Engineer: The target is bacterial ribosome-binding factor A: MSRRTEQVAEAIKHETSLIIQRELKDPRLGFVTITRAEVSPDLRHSKVFFSVLGTEEEKKASLEVLKRASRFLRHELSRHLSLRYVPELHFEFDIAIEHGEKIQRLLHQLEEEAKLNPPQITESRTASRDDEAEAEKVEQEE

The starting nanobody, numbered sequentially along its chain, is: QVQLVETGGGLVQPGGSLRLSCTASGFDDYDFIMTWYRQAPGKQRELVAVINVFRGRTNYTDSVRGRFTISRDNTKNMVYLQMNSLKPEDTAVYYCNVLHSDSWGQGTQVTVSS

Predicted starting complex, target first:
Amino acid sequence: MSRRTEQVAEAIKHETSLIIQRELKDPRLGFVTITRAEVSPDLRHSKVFFSVLGTEEEKKASLEVLKRASRFLRHELSRHLSLRYVPELHFEFDIAIEHGEKIQRLLHQLEEEAKLNPPQITESRTASRDDEAEAEKVEQEE
Amino acid sequence: QVQLVETGGGLVQPGGSLRLSCTASGFDDYDFIMTWYRQAPGKQRELVAVINVFRGRTNYTDSVRGRFTISRDNTKNMVYLQMNSLKPEDTAVYYCNVLHSDSWGQGTQVTVSS
């Protein structure tokens, strides 16, 4: 881990975000946000993490668009970065953000099911779902 | 840092219209996904509308589709939510934001009642 790789990763995040919105015209590209980037120590490879606001189909389509465009995006980055070698780009969903959204949907679904199926109102002093509280703590790192 | 001020709320009869405005400052050039959320008493904040300001693409939650329109005026750093055919179920505090931002304004109250 080095200050240089952090600086390069931040530059990749910033410039890739702008280039994607300015240059990619594929209508299947959803509401994409680049959330972070990592760069290998030798500066030859970069993971570019992203989120998509939308359905699972929109997420999958956006990933396909980004993968197909990775060589183009790398070329455009070379015009904005002062590097001898621009890293190859590998797009991945940001699992921490996707995991947080999934947990919130699950909690909402459990609340809705409880409203629909309460033959009795059972409040709790009984063993509650402590596991859900622990999972929410983990997701708050964003 | 993004700072957001929502205005334009008020009391309106069912079937009426309101236009909400959001004044943004501290907005970066790459903050291009703008949102409106709403929160009714006792409920979670829910996404209402989203716009990508570079592409002009919009989307809406199903309950407002066809009635609400999100837009932006880049020359004034303003985001709008035009709300038509308002229903009592639309009663809530409305908030605008940049996607994934933790900074929130005070919101603007919309009340739809006879």

Analyst: All structures and binding outcomes here are predictions, with no measurements behind them.

Engineer: How does I33E affect binding?

Analyst: Predicted binding is greatly impaired. The binder's Ile33, in CDR1, rests against target Phe31, and with glutamate no reliable pose emerges. Burying a charge against that aromatic ring is probably costly.

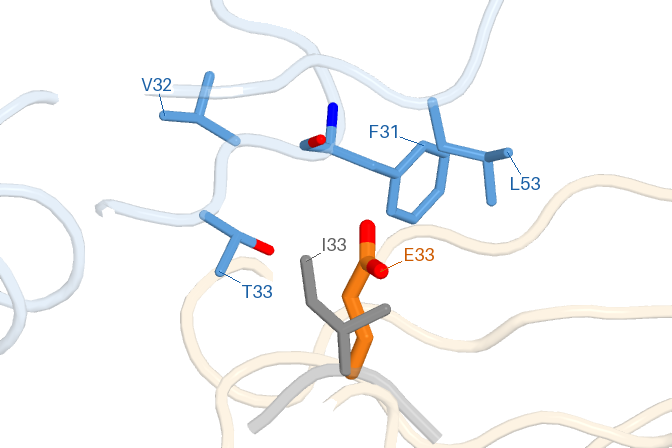
I33E near target Phe31 and Leu53, with the old side chain gray, the new one orange and target residues blue. Only one of the repeated predictions is pictured each time, with dashes for its possible hydrogen bonds; the description keeps to bonds found in a majority of the models.

Engineer: What is the net effect of Y30M?

Analyst: Essentially none is predicted, so the baseline stays. The pose shifts, but methionine meets target His14 and Leu18 as tyrosine does, suggesting this helical patch does not require a ring.

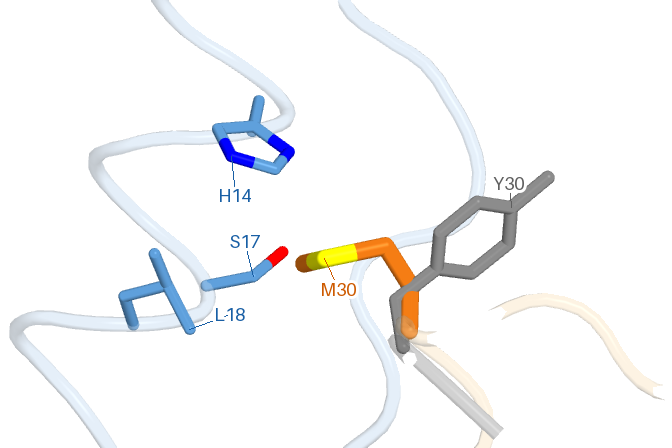
Y30M beside target His14, Ser17 and Leu18.

Engineer: Does Y30W/R57F sacrifice binding strength?

Analyst: Yes, predicted strength falls sharply, and no dependable pose remains. Tryptophan adds bulk by target His14 and Leu18, while phenylalanine cannot reproduce binder Arg57's hydrogen bond to the target's Leu29 backbone. Either could be responsible.

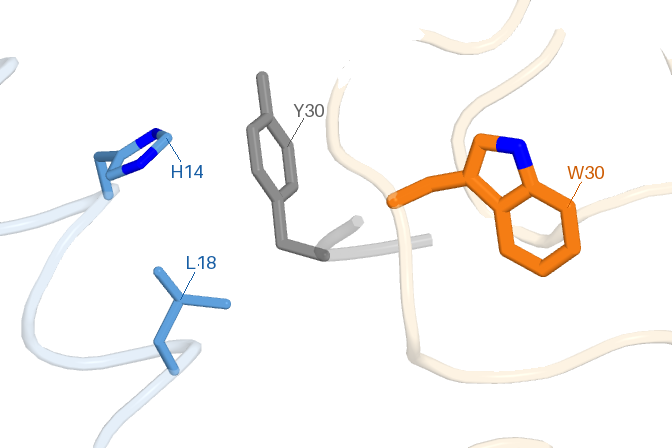
Y30W beside target His14 and Leu18.

Engineer: Does F54Y undermine the baseline?

Analyst: No, it keeps pace in the predictions, though it is not adopted. Either CDR2 ring lies against target Gln21 and Arg22, despite a shifted pose, so the hydroxyl seems to add little.

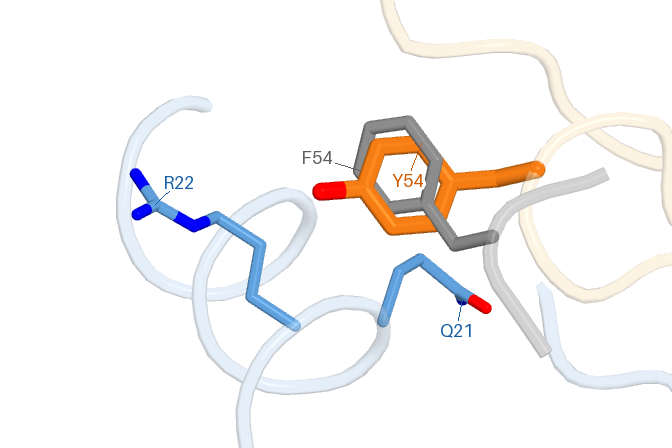
F54Y beside target Gln21 and Arg22.

Engineer: Characterise the outcome of R57L.

Analyst: Predicted binding is impaired. Leucine still touches target Phe31 but loses the hydrogen bond to the Leu29 backbone, a plausible cost in this setting. As the pose shifts, binder Arg55 also trades its backbone bond with target Leu24 for one with Gly30.

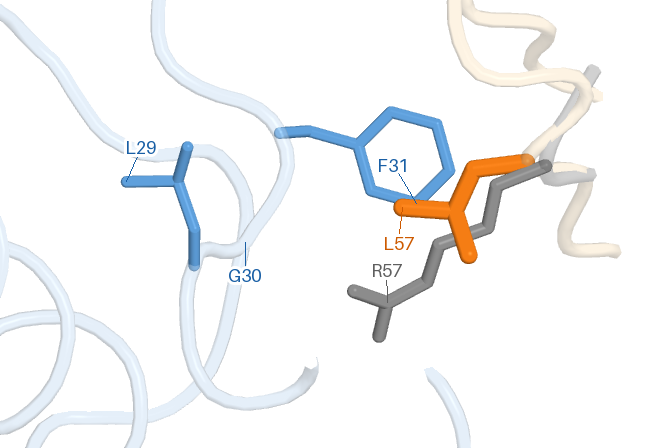
R57L near target Leu29, Gly30 and Phe31.

Engineer: What is the net effect of F32W/I33G/N59D?

Analyst: A large predicted loss, with no trustworthy pose. The edits enlarge the ring facing target Ser17 and Gln21, remove a side chain from target Phe31, and put a charge beside it. Their effects cannot be separated.

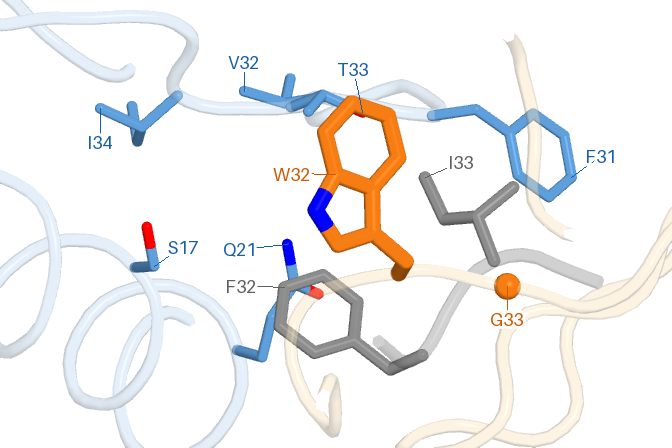
F32W/I33G near target Ser17, Gln21 and Phe31.

Engineer: Does V50L cost binding strength?

Analyst: Yes, a great deal is predicted to go, along with any clear pose. Binder Val50, in CDR2, contacts both Phe31 and Leu53 of the target. Leucine is also hydrophobic, so its size or shape probably fits poorly.

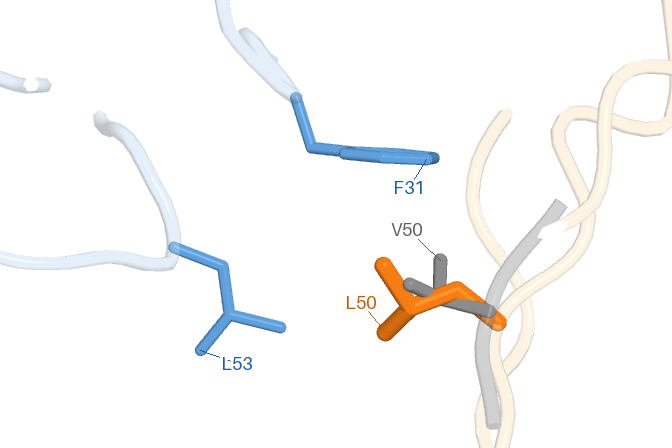
V50L beside target Phe31 and Leu53.

Engineer: Does F54V/R57S/H100L undermine what the baseline does well?

Analyst: No, it builds on it in the predictions and becomes the baseline. In CDR3, Leu100 gives up histidine's hydrogen bond to target Ser51, keeps Thr33 and Ile97, and reaches Ile103, largely nonpolar company that should suit leucine. Binder Val54 retains target Gln21 and Arg22, while Ser57 loses the bond to target Leu29 and only grazes Phe31. In the shifted pose, binder Arg55 gains packing with target Gln21 and a bond to the Asp26 backbone. No single edit can take the credit.

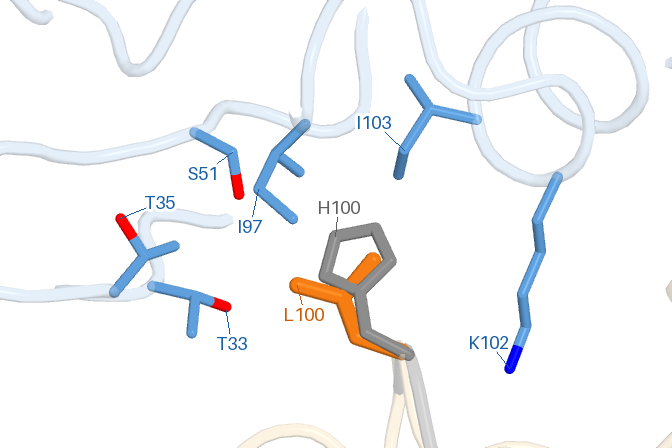
H100L among target Thr33, Ser51, Ile97 and Ile103.

Engineer: How does Y30P/I33T/L99N fare?

Analyst: Modelled binding is severely impaired, and the pose is uncertain. Proline removes a ring lying along the target helix from Lys13 to Leu18, while threonine and asparagine bring polarity to target Phe31 and Leu53. Each could erode packing.

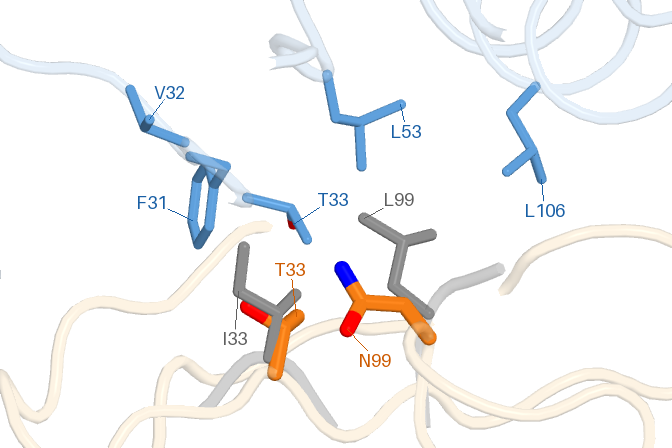
I33T/L99N near target Phe31, Thr33 and Leu53.

Engineer: What does N52L/T58V do overall?

Analyst: It brings a large predicted loss and no credible pose. Leucine cannot make binder Asn52's hydrogen bond to target Gln21. That may matter, but T58V is not excluded, even though binder Thr58 only brushes target Phe31.

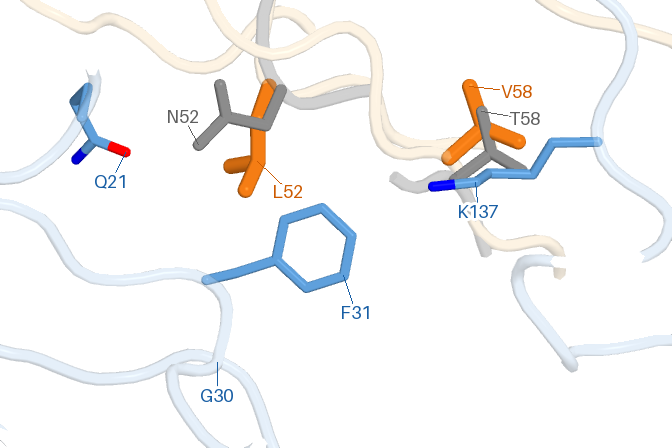
N52L/T58V near target Gln21 and Phe31.

Engineer: Does D28P/L99W sacrifice strength?

Analyst: No, predicted strength improves, and both edits join the baseline. Binder Leu99 touches only target Leu53, whereas tryptophan spreads across the strand residues Thr33, Ser51 and Val52 too. Binder position 28 makes no lasting contact either way. The pose shifts, bringing binder Gln44 to target His108 and taking binder Phe32 off target Ser17.

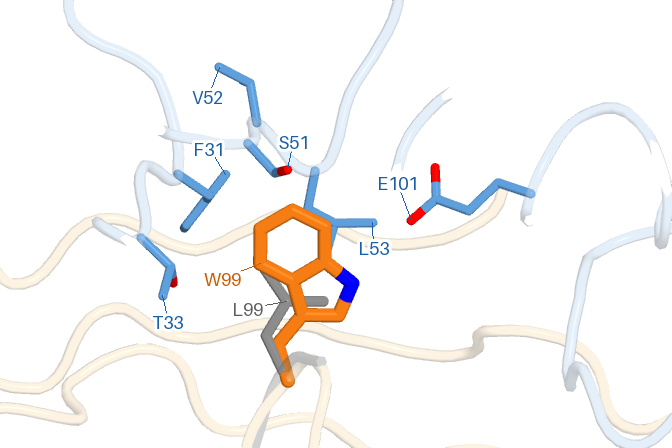
L99W beside target Thr33, Ser51, Val52 and Leu53.

Engineer: Does the reversion W99L undermine the baseline?

Analyst: Yes, predicted binding drops steeply. The residue's contacts shrink back to target Leu53, and binder Ser57 leaves target Phe31. Since binder Pro28 remains, this points to tryptophan as the source of the preceding gain.

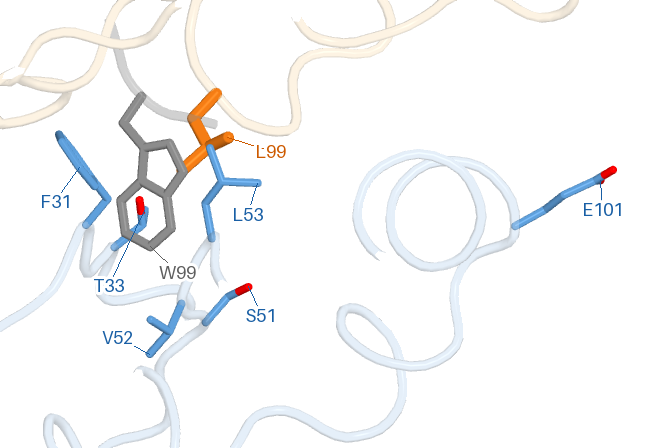
W99L beside target Thr33, Ser51, Val52 and Leu53.

Engineer: Characterise R55Y/S57T/N59D.

Analyst: Predicted binding is greatly impaired. Binder Tyr55 bonds to the target backbone at Gln21 and Leu24 but loses arginine's contacts with Asp26 and Leu29. Binder Thr57 hardly reaches target Phe31, and Asp59 sits near target Glu58, where like charges may repel. All three could contribute.

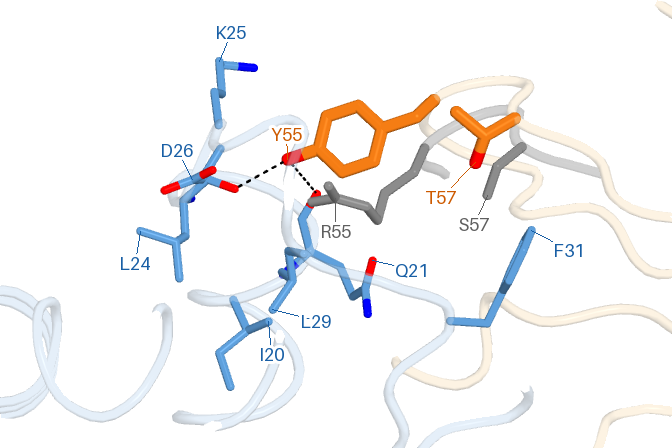
R55Y/S57T near target Gln21, Leu24, Asp26 and Phe31.

Engineer: What is the net effect of W99D?

Analyst: A large computed loss, without a reliable pose. Aspartate is probably too short to cover the target's strand surface, and its charge seems ill suited to target Val52 and Leu53.

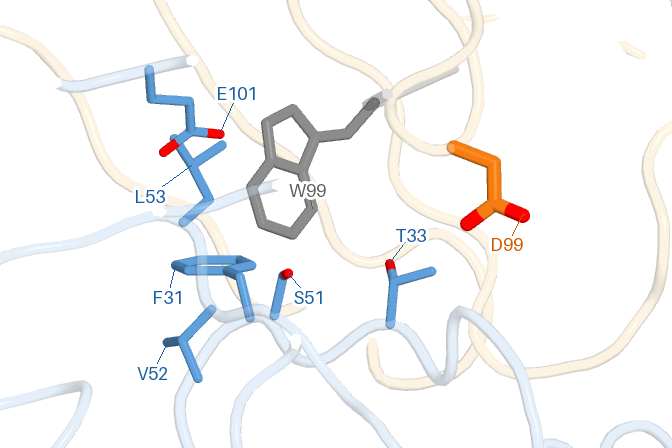
W99D near target Thr33, Val52 and Leu53.

Engineer: Does R55Y alone give up strength?

Analyst: Yes, predicted binding is far weaker. Binder Arg55 reaches into a target loop, touching Leu29 and bonding to the Leu24 and Asp26 backbone. Tyrosine engages only target Gln21 in a shifted pose. Arginine's reach and multiple hydrogen-bond donors appear to suit that loop.

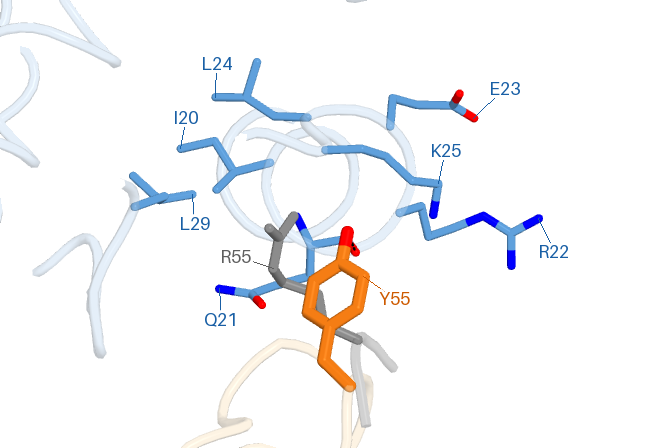
R55Y near target Gln21, Leu24 and Leu29.

Engineer: Does Y30W by itself undermine the baseline?

Analyst: Yes, modelled binding weakens. Binder Tyr30 lies along target Lys13, His14, Ser17 and Leu18, but tryptophan holds no consistent contact once the pose shifts. The larger ring may not fit against this helix.

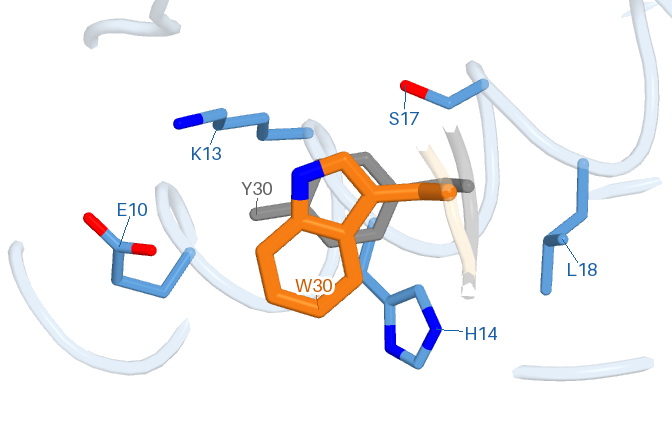
Y30W near target Lys13, His14, Ser17 and Leu18.

Engineer: How does W99H affect binding?

Analyst: Predicted binding improves, making this the baseline. Histidine keeps target Ser51, Val52 and Leu53 and forms a hydrogen bond to Thr33. With the pose shifted, binder Leu100 gains target Ser51, while binder Gln44 leaves target His108. A ring that both covers the strands and bonds to them probably explains the advantage.

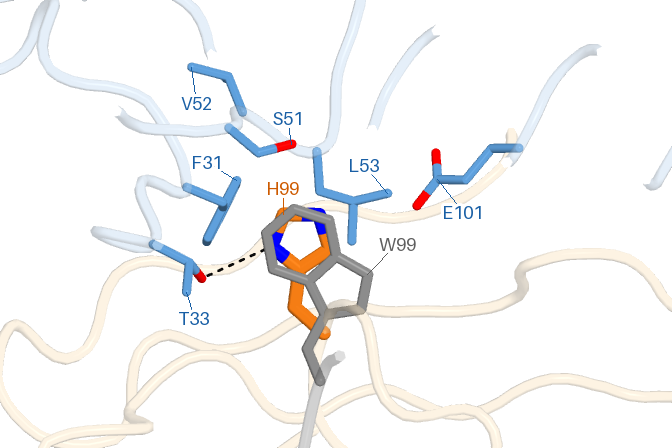
W99H beside target Thr33, Ser51, Val52 and Leu53.

Engineer: What is the net result of I33W/S57G?

Analyst: A large predicted loss. The binder adopts a different pose, with its Trp33 against target Gly30 and Phe31, while glycine loses serine's contact with Phe31. Added bulk may force the rearrangement, but neither edit is isolated.

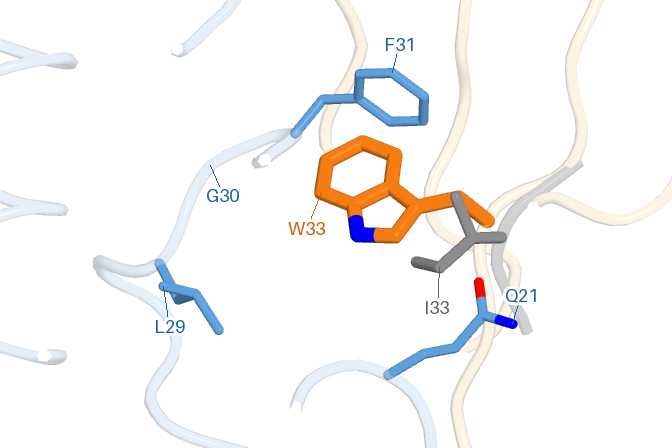
I33W near target Gly30 and Phe31.

Engineer: Which design is best overall?

Analyst: The one carrying D28P/F54V/R57S/L99H/H100L. It is predicted to bind far better than the start, with a confidently modelled interface: QVQLVETGGGLVQPGGSLRLSCTASGFPDYDFIMTWYRQAPGKQRELVAVINVVRGSTNYTDSVRGRFTISRDNTKNMVYLQMNSLKPEDTAVYYCNVHLSDSWGQGTQVTVSS

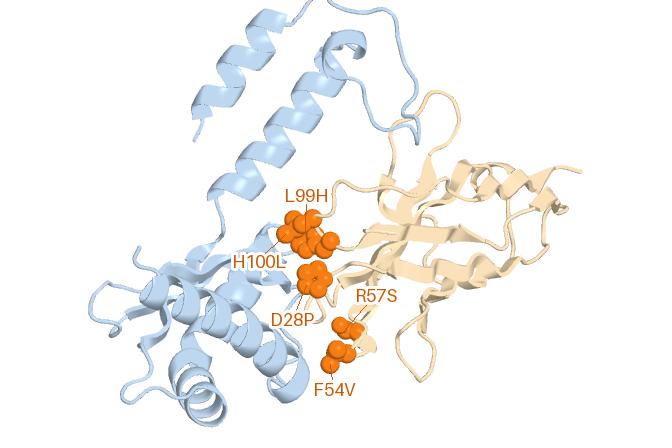
The final complex, with the target pale blue, the binder pale orange and side chains that differ from the start as orange spheres.

Engineer: What does this target want from a binder?

Analyst: The predictions favor compact hydrophobic side chains around target Phe31 and Leu53, supplied by binder Ile33 and Val50, with framework Leu47 alongside. They favor binder Arg55 for bonding to the target's loop backbone, and a ring at binder position 99 over the strands, best of all histidine with its bond to target Thr33. Binder Asn52, bonded to target Gln21, and Leu100, against target Ile97, also look worth keeping, though neither is tested alone.

There is more latitude along the target helix, where binder position 30 accepts tyrosine or methionine, and position 54 takes phenylalanine, tyrosine or, alongside other edits, valine. On the binder, the predictions argue against acidic residues at 33 or 99, leucine at 50, tryptophan at 30, and tyrosine in place of Arg55.